Scientist: The target is a GNAT family acetyltransferase from Lachnospiraceae: MMKAVRVTEEWQRAGVHYVRTQAMCLGFKIPLEGEFSDDTPEDEYILVMDGIYPVSTCRLHYLDEHTGKIERVATLESYRGKHYGQAGIIEAENWMREKGVTKIYINSRKAALGFYEKLGYTADFSQVSGSGEFECVMTEKELA

The starting nanobody, numbered sequentially, is: EVQLVESGGGLVQAGGSLRLSCVASGISIRFSSLAWYRQPPGNERDWVATISDRPIRYADSVKGRFTVSRDNAKNTLYLQMNSLEPEDTATYYCWDGDWLIWGQGTLVTVSS

The predicted pose of the binder on its target:
């Protein structure tokens, strides 16, 4: 059973760390000290569960009182393409909206752009440097 | 082509200084979580510093000697390295944690 939860307990935060360790540290060979170097006790996360198993997460960052960023989007490899990441993004948007956020940024690789566009994000190609071809792009979404 | 290209490495005497650059192309580093890592000869890659829209973080071994900065207009990440020690000898890599991309590395050699 898929469930997106707002992380408020240490055991949930442990789930966040587990998913990022598996997806980021092992997947991209990033040392743990670096991957978690800028996390703080005040950070907010969404954790997506499959029953008792943590499988996807993202981190909420507030740029100002009306602008947020969803970052560190990570899903275990065997759970990709099964809507777990989407559930996490939707719950993050809900939580940010409750706090007065009206605009959210997410940086997207080209391969994931369709995923974010289906969630209502629009690419900002003015942020792409170089000749007009792109592999990665900032996306943004206005919240109602 | 999406890439990060480091430059500025070289041979320097202990106590000296170097400034490394990491130029991004095909992506914007605006709002990115950017980091420097280094790989000493025969060792694993170690974290050096992280810069984002959060407080800057440094590894204990470089605090007070290294300064990370960025220039979004030039799409470039910098590492100012002062009071260099032989233990700082490594290949230095930049990393963009939002775009999930490594640079190719630049070698810094600190002689005694």
């Amino acid at each position: 059973m898929m469930k997106a939860v707002r992380v408020t307990e240490e055991w949930q935060r442990a789930g966040v760390h587990y998913v990022r360790t598996q997806a980021m540290c092992l997947g991209f060979k990033i040392p743990l000290e670096g991957e978690f170097s800028d996390d703080t006790p005040e950070d907010e996360y969404i954790l997506v569960m499959d029953g008792i198993y943590p499988v996807s997460t993202c981190r909420l960052h507030y740029l100002d009182e009306h602008t947020g960023k969803i970052e560190r989007v990570a899903t275990l490899e065997s759970y990709r393409g099964k809507h777990y990441g989407q559930a996490g993004i939707i719950e993050a948007e809900n939580w940010m909206r409750e706090k007065g956020v009206t605009k959210i940024y997410i940086n997207s690789r080209k391969a994931a752009l369709g995923f974010y566009e289906k969630l209502g994000y629009t690419a900002d190609f003015s942020q792409v440097s170089g000749s007009g071809e792109f592999e990665c792009v900032m996306t943004e979404k206005e919240l109602a | 082509e999406v890439q990060l290209v480091e430059s500025g490495g070289g041979l320097v005497q202990a106590g000296g200084s170097l400034r490394l650059s990491c130029v991004a192309s095909g992506i914007s580093i605006r709002f990115s979580s950017l980091a420097w890592y280094r790989q000493p000869p025969g060792n694993e890659r170690d974290w050096v510093a992280t810069i984002s829209d959060r407080p800057i973080r440094y590894a204990d071994s470089v605090k007070g000697r290294f300064t990370v900065s960025r220039d979004n207009a030039k799409n470039t990440l910098y590492l100012q390295m002062n009071s260099l020690e032989p233990e700082d000898t490594a290949t230095y890599y930049c990393w963009d944690g939002d775009w999930l991309i490594w640079g190719q590395g630049t070698l810094v050699t600190v002689s005694s």

Colleague: All structures and outcomes here are computed, not measured, so real binding may differ.

Scientist: What does I27Q/D53S do?

Colleague: It is predicted to weaken binding sharply, leaving no reliable pose. I27, in CDR1, rests against target C136, while D53, in CDR2, hydrogen-bonds to target H61. Either loss could matter.

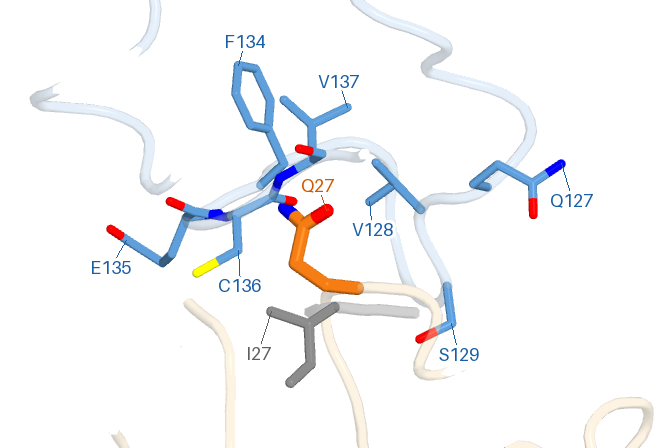
I27Q overlaid on the earlier pose near S129 and C136, with the old side chain gray, the new orange and target residues blue. Only one of the repeated predictions is pictured each time, with dashes for its possible hydrogen bonds; a bond that most other predictions lack is treated as absent in the text.

Scientist: And S28H/W99V?

Colleague: Predicted affinity rises, making this the current lead. In CDR1, serine only touches target Q127, whereas histidine adds hydrogen bonds to the backbone of Q127 and S129. In CDR3, valine gives up tryptophan's broad contact, keeping only target C136. The new bonds may outweigh that loss.

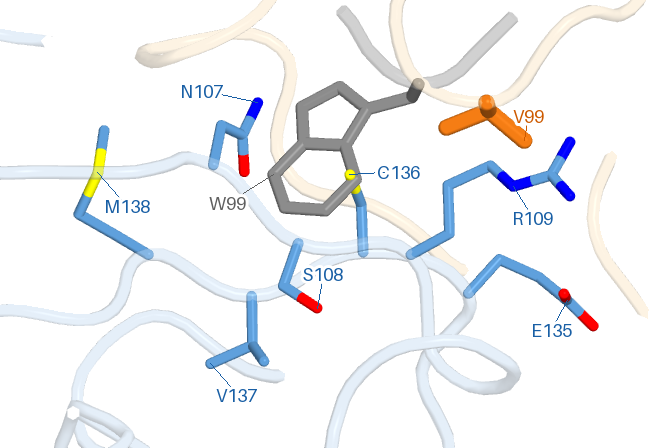
W99V beside target N107, R109 and C136.

Scientist: What about R54E/V99W?

Colleague: It comes out far behind in the prediction, with no dependable placement. R54, in CDR2, forms salt bridges with target D43 and E71, which glutamate would probably repel. The starting design accommodates W99, so I suspect the charge reversal.

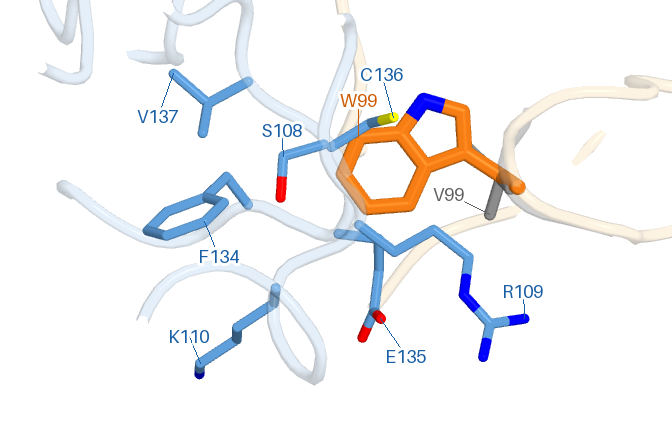
V99W superimposed on the earlier pose near target R109 and C136.

Scientist: How does D53K/I56T fare in CDR2?

Colleague: It is far inferior by the score, and its pose is uncertain. In the current lead, D53 pairs with target K69, so lysine could turn attraction into repulsion. Binder I56 has no stable contact to lose.

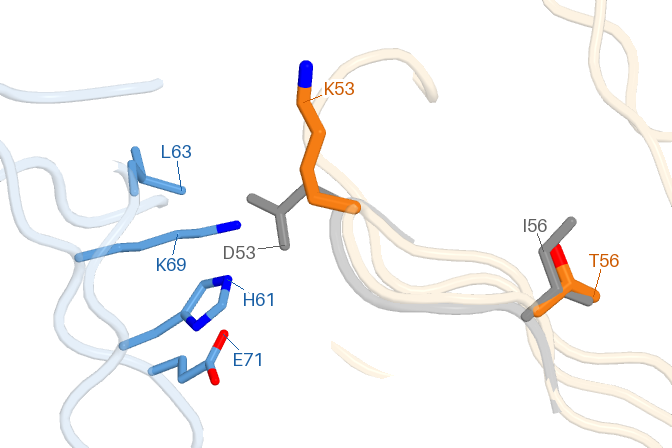
D53K/I56T overlaid on the earlier pose near target H61 and K69.

Scientist: What happens with R54K/V99I?

Colleague: It is predicted to bind more weakly. Lysine keeps both salt bridges, and isoleucine gains contact with target R109 as binder L100 loses it. These contacts don't clearly explain the decline.

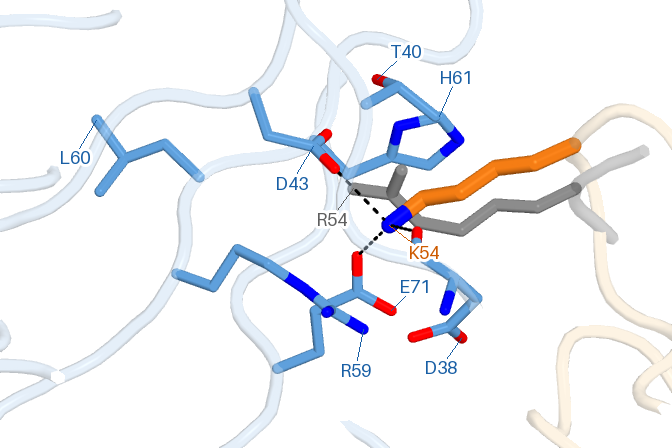
R54K among target D38, D43 and E71.

Scientist: And F31Y/R54N?

Colleague: Predicted affinity falls. In CDR1, tyrosine keeps phenylalanine's contact with target M138 and trades Q127 for L63 and K69. Asparagine hydrogen-bonds to target D43 and H61 but, being neutral, forms no salt bridges, a plausible cost.

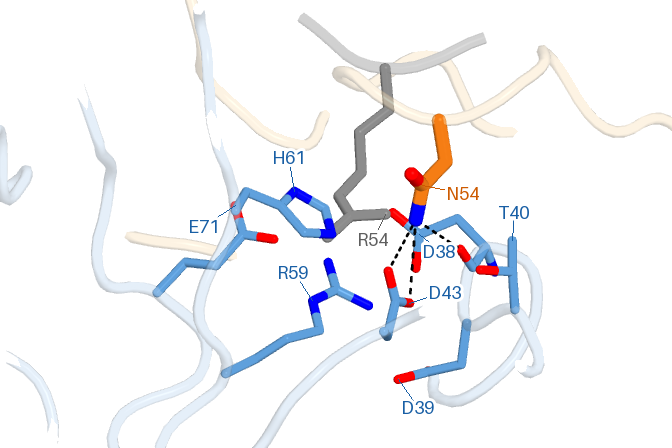
R54N among target D43, H61 and E71.

Scientist: What does I27P/R54F give?

Colleague: It is predicted to weaken binding greatly, with no trustworthy pose. I27 only grazes target E135 and C136 in the current lead, though proline could distort CDR1. Phenylalanine cannot replace arginine's pairing with the target's acids.

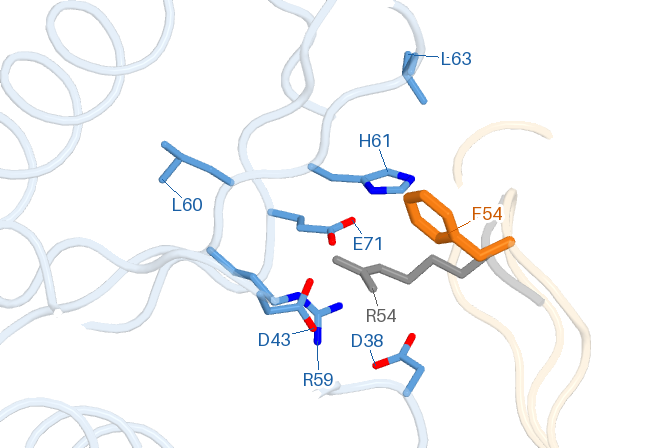
R54F laid onto the earlier pose near target D43 and E71.

Scientist: How about F31Y/D53A?

Colleague: This variant is far inferior by the score and finds no convincing position. The previous Y31 variant keeps a pose, so suspicion falls on alanine, which removes the salt bridge to target K69.

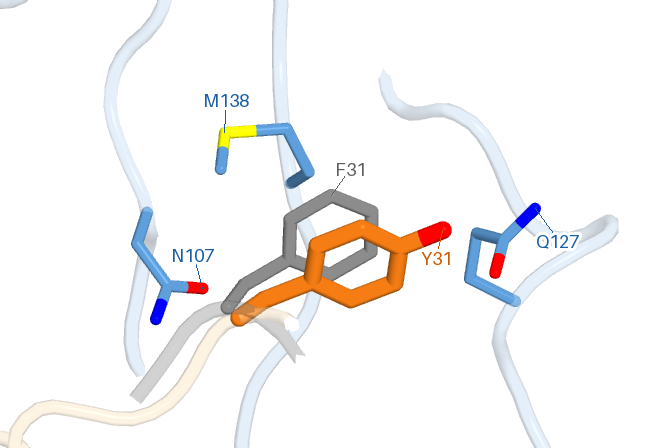
F31Y overlaid on the earlier pose near target Q127 and M138.

Scientist: And R54M/L100S?

Colleague: Predicted affinity falls steeply, and the pose is unresolved. Methionine is long but lacks arginine's charge. In CDR3, L100 lies against target F28 and R109, and small, polar serine would probably cover them poorly.

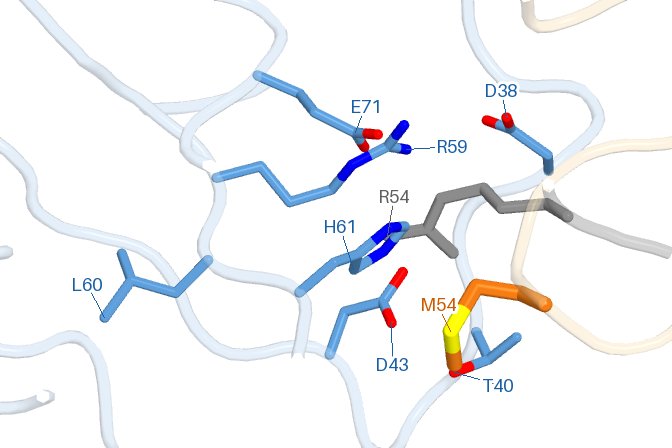
R54M near target D43, R59 and E71.

Scientist: What comes of T50I/L100W?

Colleague: It is predicted to bind much more weakly, without a credible pose. Isoleucine removes the hydroxyl of CDR2's T50, which hydrogen-bonds to target S37. Tryptophan may be too bulky for leucine's place beside target F28.

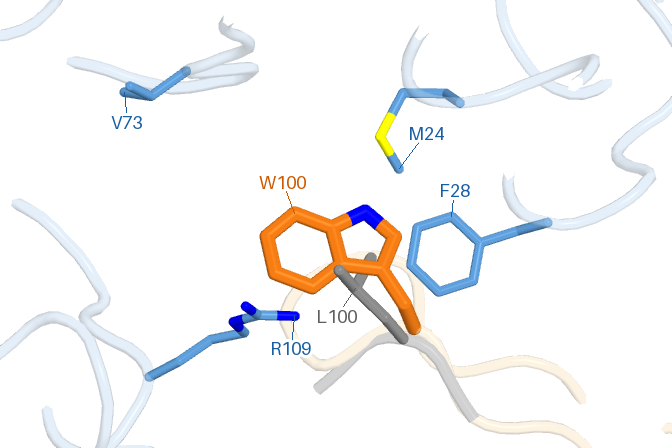
L100W superimposed on the earlier pose near target F28 and R109.

Scientist: What about D53P/D98E?

Colleague: It comes out far behind in the prediction, again with no reliable placement. Proline removes the charge facing target K69 and constrains the backbone. In CDR3, D98 hydrogen-bonds to target N107, and the longer glutamate might disturb that fit.

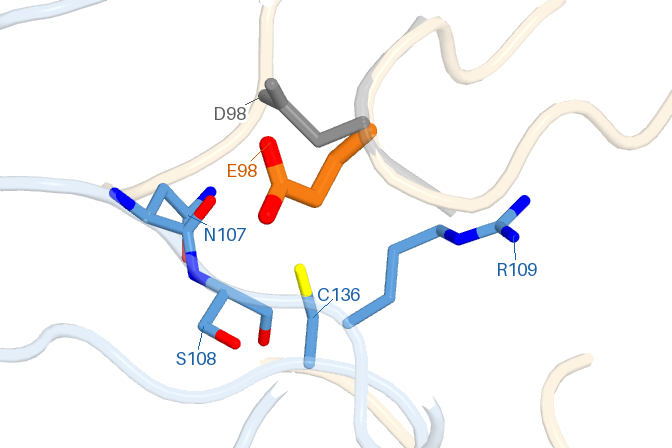
D98E laid onto the earlier pose near target N107.

Scientist: How does P55V/V99W do?

Colleague: It is predicted to strengthen binding and becomes the current lead. In CDR2, valine touches target D38, where proline has no lasting contact. Tryptophan extends from target C136 across N107, Q127 to S129, V137 and M138, a broad surface suited to its ring. The pose also shifts, so the credit can't be divided.

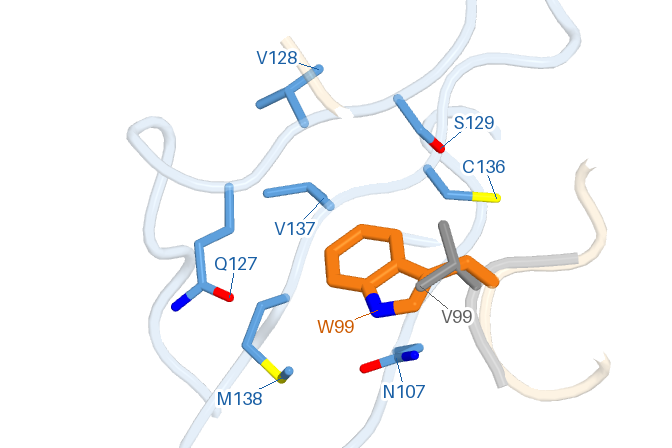
V99W near target N107, C136 and M138, with the old binder laid onto the new pose.

Scientist: And S33T/V55G?

Colleague: Predicted affinity falls, and the pose moves. In CDR1, threonine touches target R72 but loses serine's hydrogen bond to target D38. Glycine gives up valine's contact with that same aspartate, suggesting D38 is worth holding.

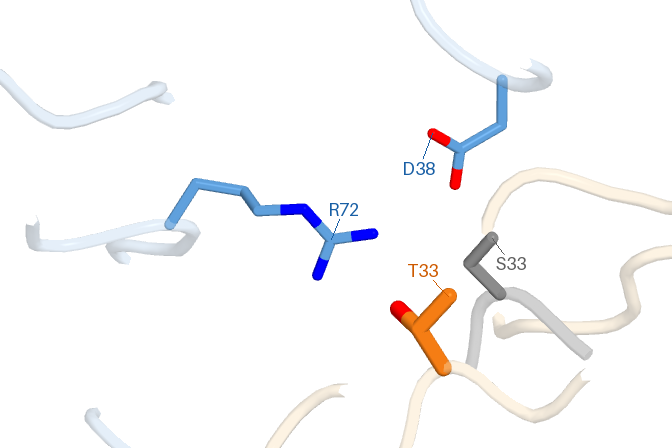
S33T beside target D38 and R72.

Scientist: What does S33R/I101V do?

Colleague: It is predicted to bind far more weakly. Arginine replaces serine's hydrogen bond with a salt bridge to target D38, but sits near target R59 and R72, whose positive charges may repel it. In CDR3, the shorter valine loses isoleucine's contact with target S129.

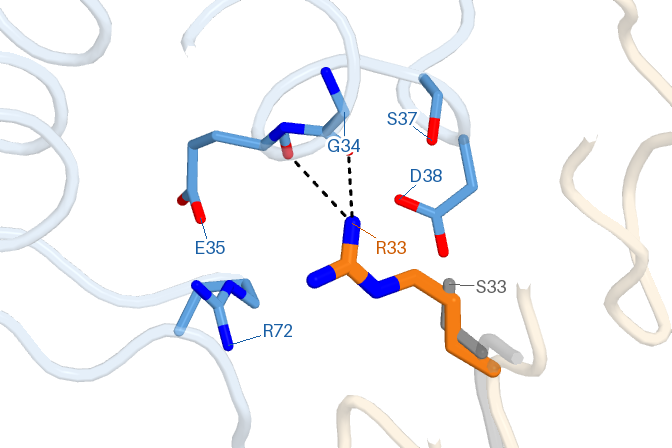
S33R near target G34, D38 and R72.

Scientist: And G26L/G97Y?

Colleague: It comes out ahead in the prediction and becomes the current lead. In CDR1, glycine merely brushes target Q127, while leucine settles against S129. In CDR3, tyrosine replaces glycine's backbone hydrogen bond to target R72 with packing against R72 and G34, plus a hydrogen bond to G34's backbone. Both side chains plausibly fill unused space.

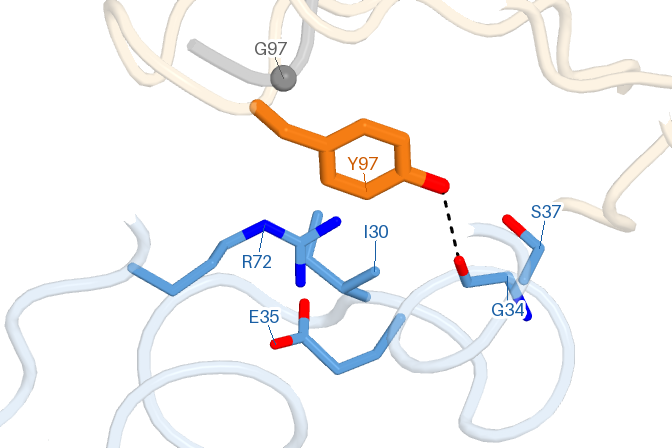
G97Y beside target G34 and R72.

Scientist: Which design is best overall?

Colleague: That one, G26L/S28H/P55V/G97Y, with W99 restored. It is far superior to the start by the score, and its interface is confidently predicted: EVQLVESGGGLVQAGGSLRLSCVASLIHIRFSSLAWYRQPPGNERDWVATISDRVIRYADSVKGRFTVSRDNAKNTLYLQMNSLEPEDTATYYCWDYDWLIWGQGTLVTVSS

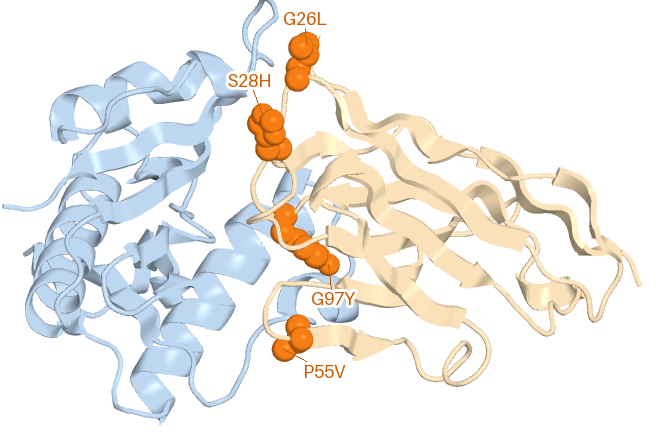
The final complex, with the target pale blue, the binder pale orange and side chains changed from the start as orange spheres.

Scientist: So what does this target want from a binder?

Colleague: The predictions favor arginine at binder position 54, facing target D43 and E71, and aspartate at 53, near target H61 and K69. Every variant replacing either falls behind, though each carries a second mutation.

They also favor small hydroxyl side chains at binder positions 33 and 50 for target D38 and S37, aspartate at 98 near target K69 and N107, and histidine at 28 for target Q127. Packing comes from binder L26, F31, V55, Y97, W99 and L100, although valine is tolerated at 99. Framework Y37, W47 and W102 and CDR3's W95, all untested, cover the target's F28 to S37 stretch.

The changes to avoid, on these predictions, are removing or reversing the CDR2 charges, putting arginine at 33, and making L100 much smaller or bulkier.